# Fitting an antibody to a DUF1508 domain-containing protein

Let's begin with the surface our antibody covers. On the target, a DUF1508 domain-containing protein, several strands present aromatic side chains and an arginine, while the surrounding loops carry acidic residues. Everything we will see, structures and outcomes alike, comes from a predictive model, and real binding may differ.

Here is the target: MINTDDTLRCTQGNDFYTEGKIYKVGRIVNNKHFQILTDNNTDHWYATLDDKGIYVSFDSEVADTKRACFEKINELSNDC

And here is the starting antibody Fv: VH: EVKLLESGPGLVQPSQTLSLTCTVSGFSDDINGDSWVRQPPGKGLEWIAAIDPFGETDYNSALKSRLSINRDTSKSQVFLKMNSLQTEDTAIYFCTRDYQQFAAFYWGPGTMVTVSS VL: DIQMTQSPPSLSASLGDKVTITCQASQDVGRYVAWYQQKPGKAPRQLIRYAKYLRLGTPSRFSGSGSGRDFSFSISNVASEDIASYYCLQFRNPYTFGAGTKLEIK

In silico complex, binder last:
């Protein structure tokens, strides 16, 4: 479940997102699609959540840019 | 392949209400905004209405009192209504669909609406 | 509403020329500007989005630049197939087209 203001780590970057950086979730469209904010929290792109994970992708007509991939930051990841 | 197709009455009389339908096919997601844009003969493009992925609507302020945009996602259709038509409303009406943040990325071929007695 | 002032309203160019069209927004629109080409009798086609990013299939002789309020669109090495009308669009809040620029080849 993804909620507004959740934070995501970029695991594969593109022209709009930098690998390793943290980005904030914006508005939620539905259970599959939501905004991921970019620089200064003023811009965004629409992400997809499915069995392949969390990603922002473009078709070949829009940009010659690979998908950006993300993971939800787990607050408990350091317990182990 | 995304395709848009407008349908409407062609010829209407002044004071009547215009109803336009845009049918969208070939898309695989539901994160798209839609708009209506018109072009009077020999003139430029004029944006008139939009509906975003969240269902929020915006209208050209000069036309707002006469306009309504609606969407039926189950039929993949977008609708425009315009009340109180006048001869100045004669134009080609295009529907458009956004792709991601890119406004008016996909365009239909347009439908001519003539307002004449 | 945000106004988009597009200049010039028309251009006449020779083959191989470079031409430049400008749009000025009445308010800061960031990079939320797109450019469209419309050939006679056809629907417009988006060439550039987000001020400078070419749509796939747009020839590299087309370019866009700008942010904030001032935007430029250029065609280098103008060809006969570039005869069209060109429009800017701001899409920050809500949407406004420029008045258009008609390009002719002399």
């Amino acid at each position: 479940m993804i909620n507004t203001d959740d934070t995501l780590r970029c695991t594969q970057g593109n022209d709009f997102y930098t690998e390793g950086k943290i980005y904030k979730v914006g508005r939620i469209v539905n259970n599959k699609h939501f905004q991921i904010l970019t620089d200064n929290n003023t811009d965004h792109w629409y992400a997809t959540l499915d069995d392949k994970g969390i990603y922002v992708s473009f078709d070949s007509e829009v940009a010659d840019t690979k998908r950006a991939c993300f993971e939800k930051i787990n607050e408990l990841s350091n317990d182990c | 392949e995304v395709k848009l197709l407008e349908s409407g009455p062609g010829l209407v009389q002044p004071s009547q209400t215009l109803s336009l339908t845009c049918t969208v096919s070939g898309f695989s997601d539901d994160i798209n905004g839609d708009s209506w844009v018109r072009q009077p003969p020999g003139k430029g493009l004029e944006w008139i209405a939009a509906i975003d992925p969240f269902g929020e609507t915006d209208y050209n302020s000069a036309l707002k009192s006469r306009l309504s945009i609606n969407r039926d996602t189950s039929k993949s259709q977008v609708f425009l209504k315009m009340n109180s038509l006048q001869t100045e409303d004669t134009a080609i009406y295009f529907c458009t669909r956004d792709y991601q943040q890119f406004a008016a990325f996909y365009w239909g071929p347009g439908t001519m609406v003539t307002v004449s007695s | 509403d945000i106004q988009m002032t597009q200049s010039p309203p028309s251009l006449s160019a020779s083959l191989g020329d470079k031409v430049t069209i400008t749009c000025q927004a009445s308010q800061d629109v960031g990079r939320y500007v797109a450019w469209y080409q419309q050939k006679p009798g056809k629907a417009p086609r988006q060439l550039i989005r987000y001020a400078k990013y070419l749509r796939l299939g747009t020839p590299s002789r087309f370019s866009g630049s700008g942010s904030g309020r001032d935007f430029s669109f250029s065609i280098s090495n103008v060809a006969s197939e570039d005869i069209a009308s060109y429009y800017c669009l701001q899409f920050r809040n809500p949407y406004t087209f420029g008045a258009g620029t008609k390009l002719e080849i002399k």

Numbering runs sequentially along each chain. I label antibody residues heavy-chain or light-chain; all others belong to the target.

At the start, CDR-H3 lies across His44, Trp45, Tyr46 and Phe58. CDR-H1 and CDR-H2 cover the stretch from Arg27 to Gln35, and the light chain reaches Asp43, Glu61 and Val62. Each mutant is built on the best design so far, our baseline, and compared with it.

## Heavy-chain Phe105→Gln / light-chain Arg55→Asp

This pair comes out ahead in the prediction and becomes the baseline. In CDR-H3, the phenylalanine rested against Glu61 and Val62; the glutamine hydrogen-bonds to Asp59 instead. In CDR-L2, the arginine's salt bridge to Glu61 goes, and the aspartate finds no lasting partner. Light-chain Leu56 also releases Glu61, while light-chain Arg49, in the framework, gains a salt bridge to Asp59.

The grip on this loop thus moves toward Asp59, though we cannot credit either substitution alone.

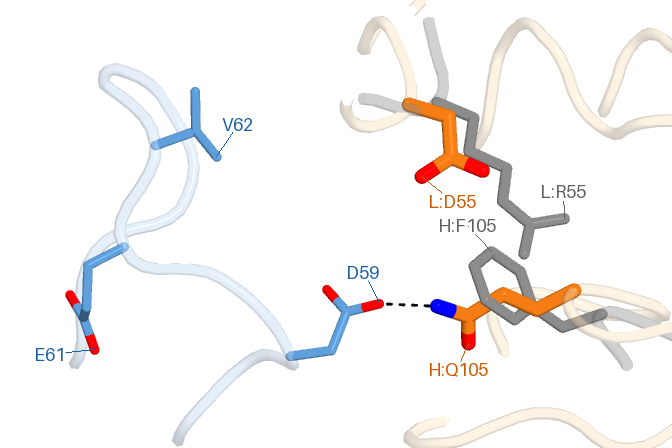
Heavy-chain Phe105→Gln / light-chain Arg55→Asp near Asp59, Glu61 and Val62, with old side chains gray, new ones orange and target residues blue. Only one of the repeated predictions is pictured each time, with dashes for its possible hydrogen bonds; a bond that most other predictions lack is treated as absent in the text.

## Heavy-chain Glu56→Leu

The prediction puts this mutant behind, so the glutamate stays. From CDR-H2, it forms a salt bridge with Arg27, whereas leucine only grazes that arginine. A hydrophobic side chain offers nothing to the positive charge, which probably explains the setback.

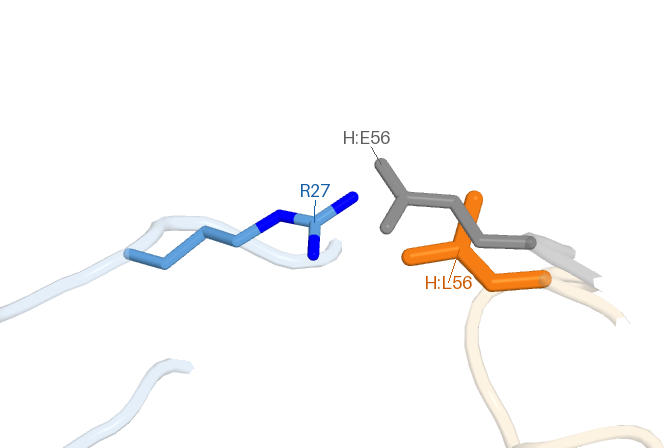
Heavy-chain Glu56→Leu beside Arg27.

## Heavy-chain Gln101→Arg

Arginine comes out ahead, and we carry it forward. The CDR-H3 glutamine already hydrogen-bonds to the side chain and backbone of His44 and lies against His44, Trp45 and Tyr46. Arginine preserves all of this and adds a salt bridge to Asp43.

Nearby, light-chain Arg92 gives up its own bridge to Asp43, and light-chain Tyr32 moves its hydrogen bond from the His44 backbone to Asp43. The likely advantage is a side chain long enough to lie along the aromatic residues and still deliver a charge.

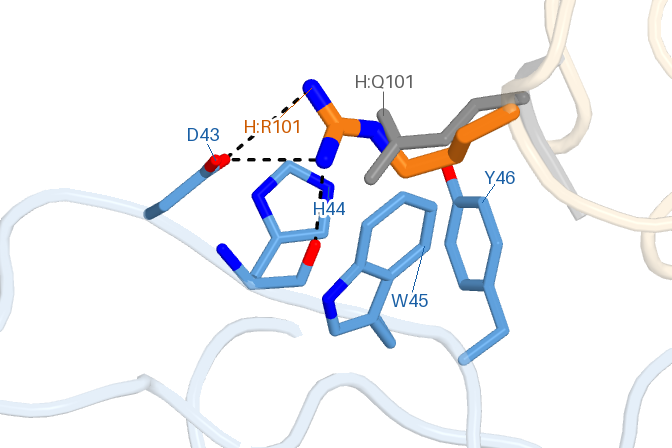
Heavy-chain Gln101→Arg with Asp43, His44, Trp45 and Tyr46.

## Light-chain Tyr53→Leu

Here the prediction is about level, and the baseline stands. This CDR-L2 tyrosine hydrogen-bonds to Asp15 and nestles against Asp15, Phe16, Asp64 and Thr65. Leucine hardly reaches them, and light-chain Tyr50 loses a hydrogen bond to Asp43. The contacts would suggest a cost, so they leave this result unexplained.

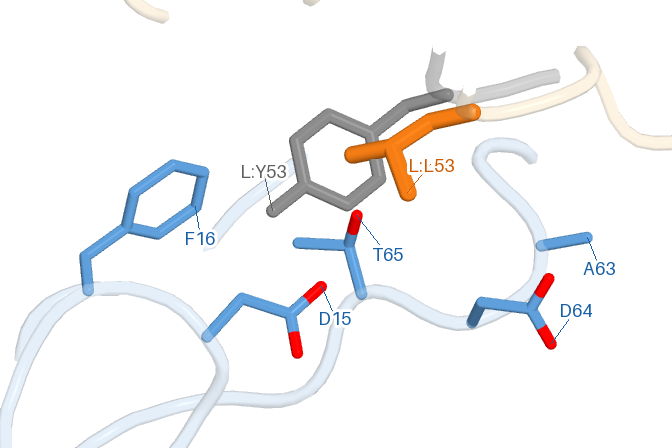
Light-chain Tyr53→Leu near Asp15, Phe16, Asp64 and Thr65.

## Heavy-chain Asp30→Tyr / heavy-chain Phe102→Tyr

Together these come out behind, and neither is kept. The CDR-H1 aspartate hydrogen-bonds to Asn30 and touches His33, but its bulky replacement holds on to nothing. In CDR-H3, tyrosine sits against Trp45 and Phe58 just as phenylalanine does. Heavy-chain Arg101 also loses its hydrogen bond to the His44 side chain. We might suspect the lost aspartate, but the pair does not isolate it.

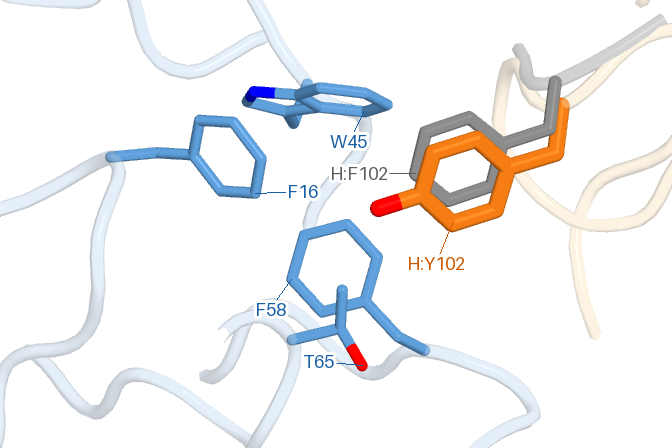
Heavy-chain Phe102→Tyr among Phe16, Trp45, Phe58 and Thr65.

## Heavy-chain Gln100→Met / light-chain Tyr53→Arg

This mutant lands far behind in the prediction, and we set it aside. The CDR-H3 glutamine fits against Trp45, Tyr46 and Phe58 while hydrogen-bonding to the backbone of Tyr46 and Ser57. Methionine has no amide and retains only the contact with Tyr46.

In CDR-L2, arginine trades the tyrosine's broad contact for a salt bridge to Asp15. Since leucine was tolerated there, the glutamine seems the more serious loss, although the arginine may contribute.

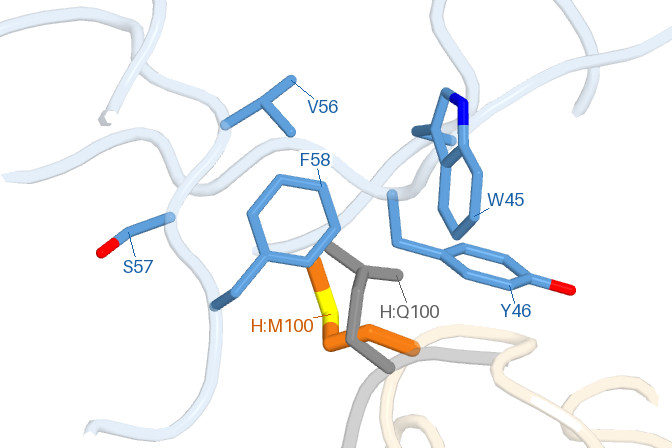
Heavy-chain Gln100→Met with Trp45, Tyr46, Ser57 and Phe58.

## Heavy-chain Phe102→Gln

Neither ahead nor behind, this mutant leaves the baseline in place. The phenylalanine ring contacts Trp45 and Phe58. Glutamine lets go of Trp45, stays against Phe58 and hydrogen-bonds to its backbone. Heavy-chain Gln105 and heavy-chain Tyr106 also gain hydrogen bonds, to Ser60 and the Glu61 backbone respectively. Perhaps polar contacts make up for the missing ring.

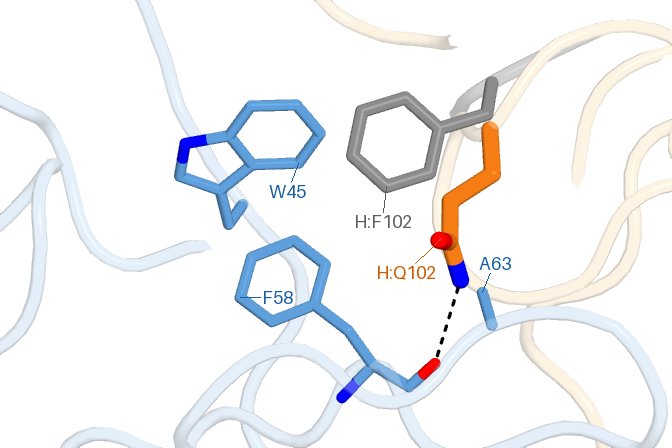
Heavy-chain Phe102→Gln beside Trp45 and Phe58.

## Light-chain Tyr32→Asn

The prediction scarcely moves, so we keep the tyrosine. This CDR-L1 residue both leans on Asp43 and hydrogen-bonds to it. The smaller asparagine preserves just the hydrogen bond, suggesting that a polar partner for Asp43 counts for more than a ring.

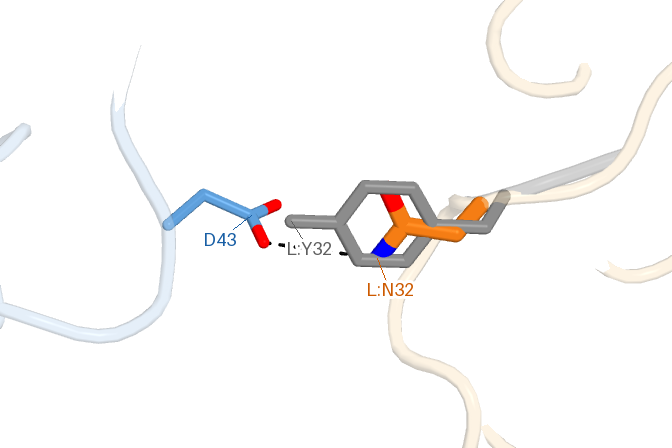
Light-chain Tyr32→Asn facing Asp43.

## Heavy-chain Tyr106→Phe

Phenylalanine comes out even with the baseline and is not adopted. Removing the hydroxyl from this CDR-H3 residue removes its hydrogen bond to Asp59, leaving the ring without a regular partner. Asp59 still has heavy-chain Gln105 and light-chain Arg49, which may make the hydroxyl dispensable.

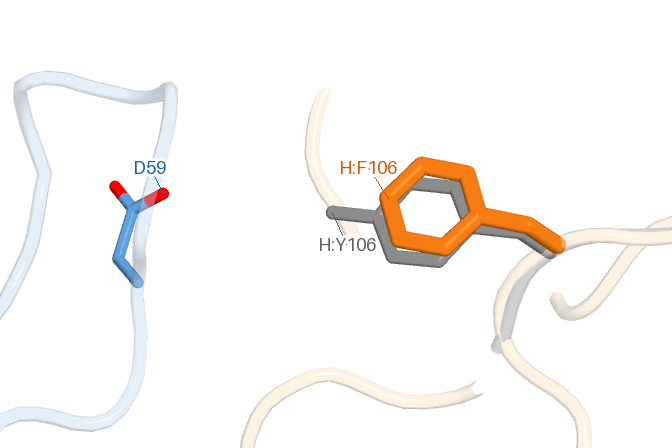
Heavy-chain Tyr106→Phe near Asp59.

## Heavy-chain Gln100→Phe

In the prediction this one falls behind, and glutamine remains. You might expect a ring to suit Trp45, Tyr46 and Phe58, yet the phenylalanine ends up against His33 and the antibody shifts on the target. The hydrogen bonds to the Tyr46 and Ser57 backbone disappear, and heavy-chain Phe102 leaves Trp45. This site appears to need a polar tip despite its aromatic walls.

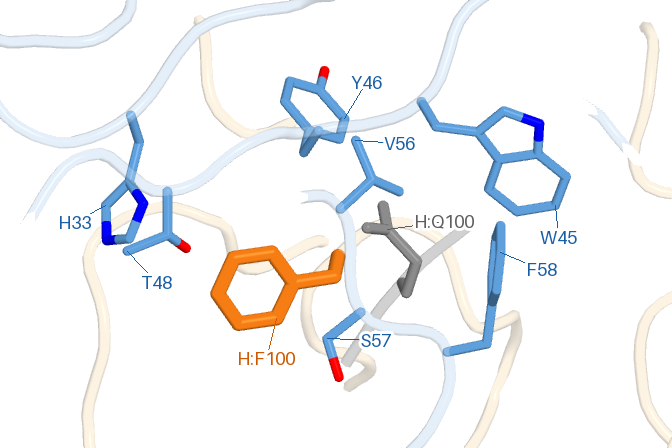
Heavy-chain Gln100→Phe with His33, Trp45, Tyr46, Ser57 and Phe58.

## Light-chain Leu54→Pro

We get essentially a tie, and the baseline is unchanged. Leucine and proline both merely brush Val62 from CDR-L2, and no other contacts change. Proline restricts the backbone, but this peripheral position seems able to accept that.

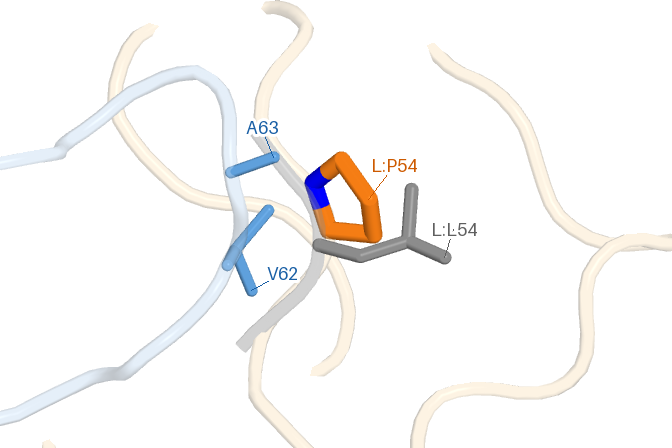
Light-chain Leu54→Pro near Val62 and Ala63.

## Heavy-chain Asp29→His

Histidine comes out behind in the prediction and is dropped. The CDR-H1 aspartate hydrogen-bonds to His33, while its replacement makes no consistent contact. The effect also reaches heavy-chain Arg101, which loses its packing and side-chain hydrogen bond with His44. A compact carboxylate is plausibly the better partner for His33, helping to seat the neighboring loop too.

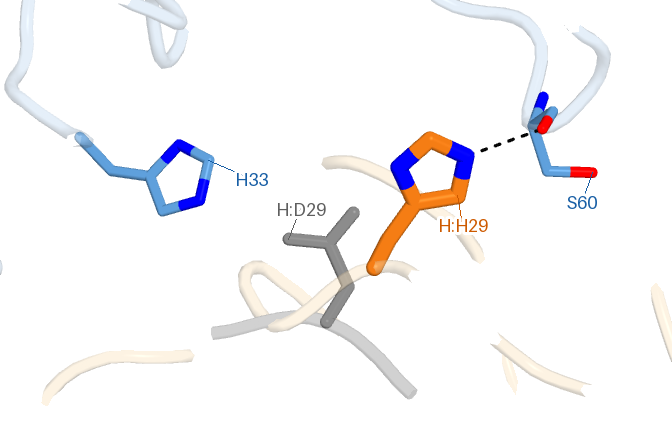
Heavy-chain Asp29→His with His33 and Ser60.

## Heavy-chain Glu56→Lys

Reversing the charge leaves the mutant behind the baseline, which we retain. The salt bridge to Arg27 vanishes, and lysine settles on no target residue. Repulsion could play a part, but neutral leucine also fell behind, so the simplest explanation for both is the missing salt bridge.

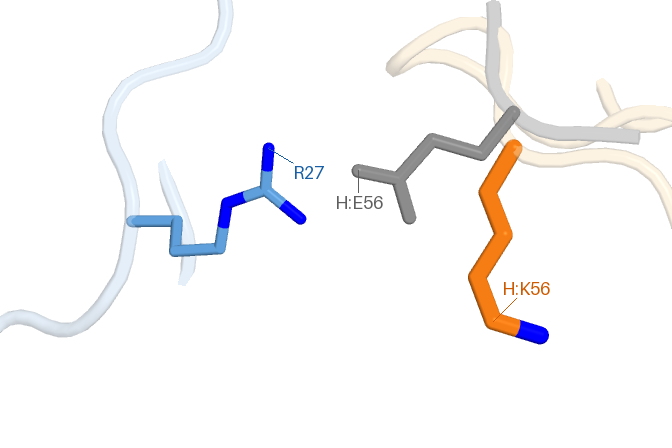
Heavy-chain Glu56→Lys beside Arg27.

## Light-chain Asp55→Glu

The two acids finish roughly level in the prediction, and aspartate stays. It has no stable contact with the target, whereas the longer glutamate brings its negative charge close to Asp59. That looks unfavorable, yet no clear penalty appears, and the contacts do not tell us why.

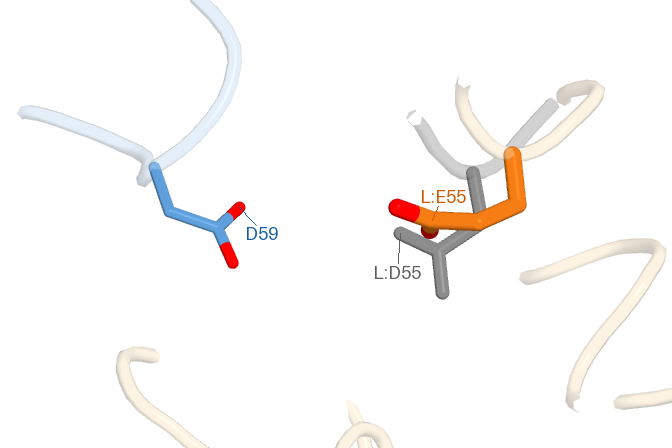
Light-chain Asp55→Glu near Asp59.

## Heavy-chain Gln100→Leu

This substitution comes out far behind, and we discard it. Leucine cannot reproduce glutamine's hydrogen bonds to the target backbone, and it only skims Trp45, Tyr46 and Ser57. Heavy-chain Arg101 loses its hydrogen bond to the His44 side chain as well.

Methionine, phenylalanine and leucine differ in shape, but all lack the amide. We can reasonably infer that its hydrogen bonds hold this part of CDR-H3 among the aromatic residues.

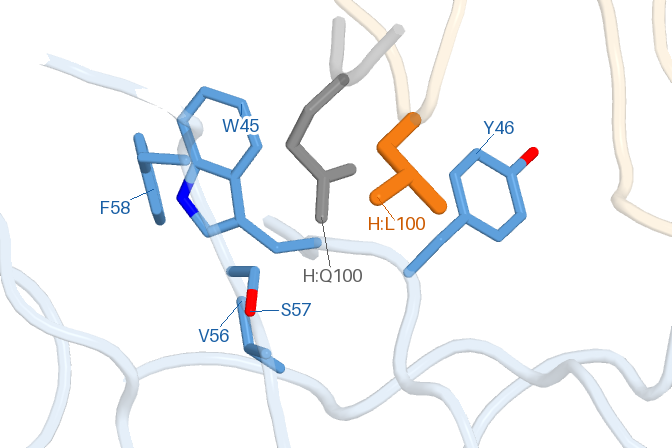
Heavy-chain Gln100→Leu with Trp45, Tyr46, Ser57 and Phe58.

## Light-chain Tyr32→Lys

The prediction places lysine ahead, making this our new baseline. The tyrosine's hydrogen bond and packing with Asp43 give way to a salt bridge, with no other contacts changing. Recall that neutral asparagine only matched tyrosine. The gain therefore probably comes from positive charge, even with heavy-chain Arg101 already paired to the same aspartate.

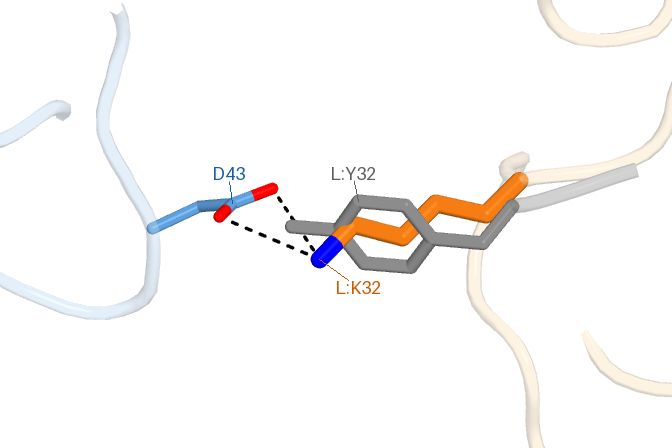
Light-chain Tyr32→Lys facing Asp43.

## Light-chain Lys52→Ser

Serine makes no appreciable difference, so the lysine is retained. From CDR-L2, the lysine makes only glancing contact with Asp15. Serine loses that, and light-chain Tyr53 stops packing against Asp15. A charge that is merely near an acid, without a salt bridge, seems to contribute little here.

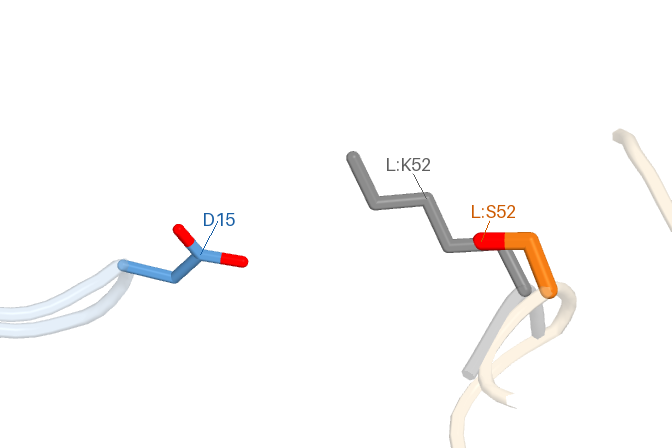
Light-chain Lys52→Ser near Asp15.

## Heavy-chain Arg101→Pro

Proline comes out far behind in the prediction, and arginine keeps its place. The Asp43 salt bridge, the hydrogen bonds to His44 and the packing on His44 and Tyr46 all go, leaving just Trp45. In CDR-H1, heavy-chain Asp29 releases His33, and heavy-chain Asp30 switches its hydrogen bond from Asn30 to His33. Proline lacks the reach, charge and hydrogen-bond donors of arginine, and may also distort CDR-H3.

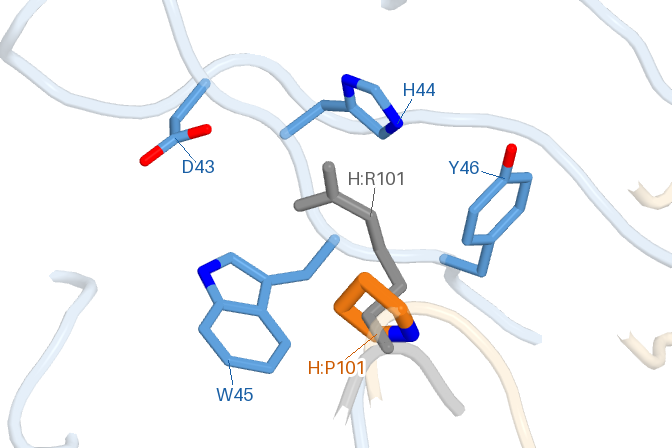
Heavy-chain Arg101→Pro with Asp43, His44, Trp45 and Tyr46.

## The resulting antibody

The best design overall carries heavy-chain Gln101→Arg / heavy-chain Phe105→Gln / light-chain Tyr32→Lys / light-chain Arg55→Asp. It comes out far ahead of the starting antibody in the prediction, and its interface is modelled with confidence.

Here is its sequence: VH: EVKLLESGPGLVQPSQTLSLTCTVSGFSDDINGDSWVRQPPGKGLEWIAAIDPFGETDYNSALKSRLSINRDTSKSQVFLKMNSLQTEDTAIYFCTRDYQRFAAQYWGPGTMVTVSS VL: DIQMTQSPPSLSASLGDKVTITCQASQDVGRKVAWYQQKPGKAPRQLIRYAKYLDLGTPSRFSGSGSGRDFSFSISNVASEDIASYYCLQFRNPYTFGAGTKLEIK

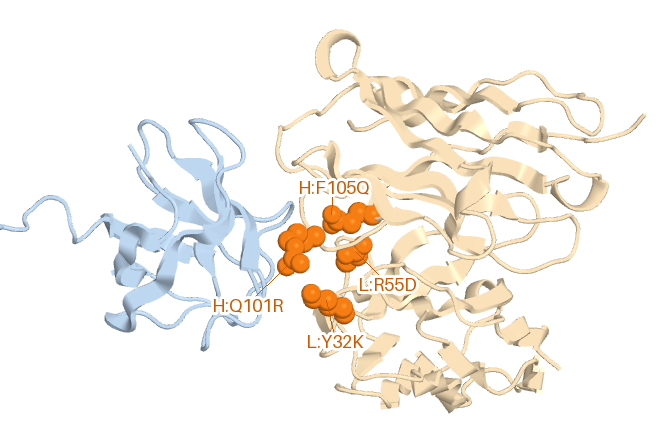
The whole final complex, with the target pale blue, the antibody pale orange and side chains that differ from the start as orange spheres.

## What this target wants

At the center, the predictions favor long side chains with polar ends. Heavy-chain Gln100 lies against Trp45, Tyr46 and Phe58 while hydrogen-bonding to the target backbone. Heavy-chain Arg101 follows His44, Trp45 and Tyr46 and reaches Asp43.

Around that center, they favor complementary charges: light-chain Lys32 for Asp43, heavy-chain Glu56 for Arg27, and heavy-chain Asp29 for His33. Heavy-chain Asp30 and the pairing of heavy-chain Gln105 with light-chain Asp55 also look worth keeping, though that evidence comes from combined substitutions. There is more freedom at heavy-chain positions 102 and 106 and light-chain positions 52 to 54, each of which tolerates a single substitution without gain.

What the predictions disfavor is a hydrophobic residue at heavy-chain position 100, proline at heavy-chain position 101, and removing the acids that face Arg27 and His33. Aromatic as this surface is, the modelled gains come with polar and charged partners.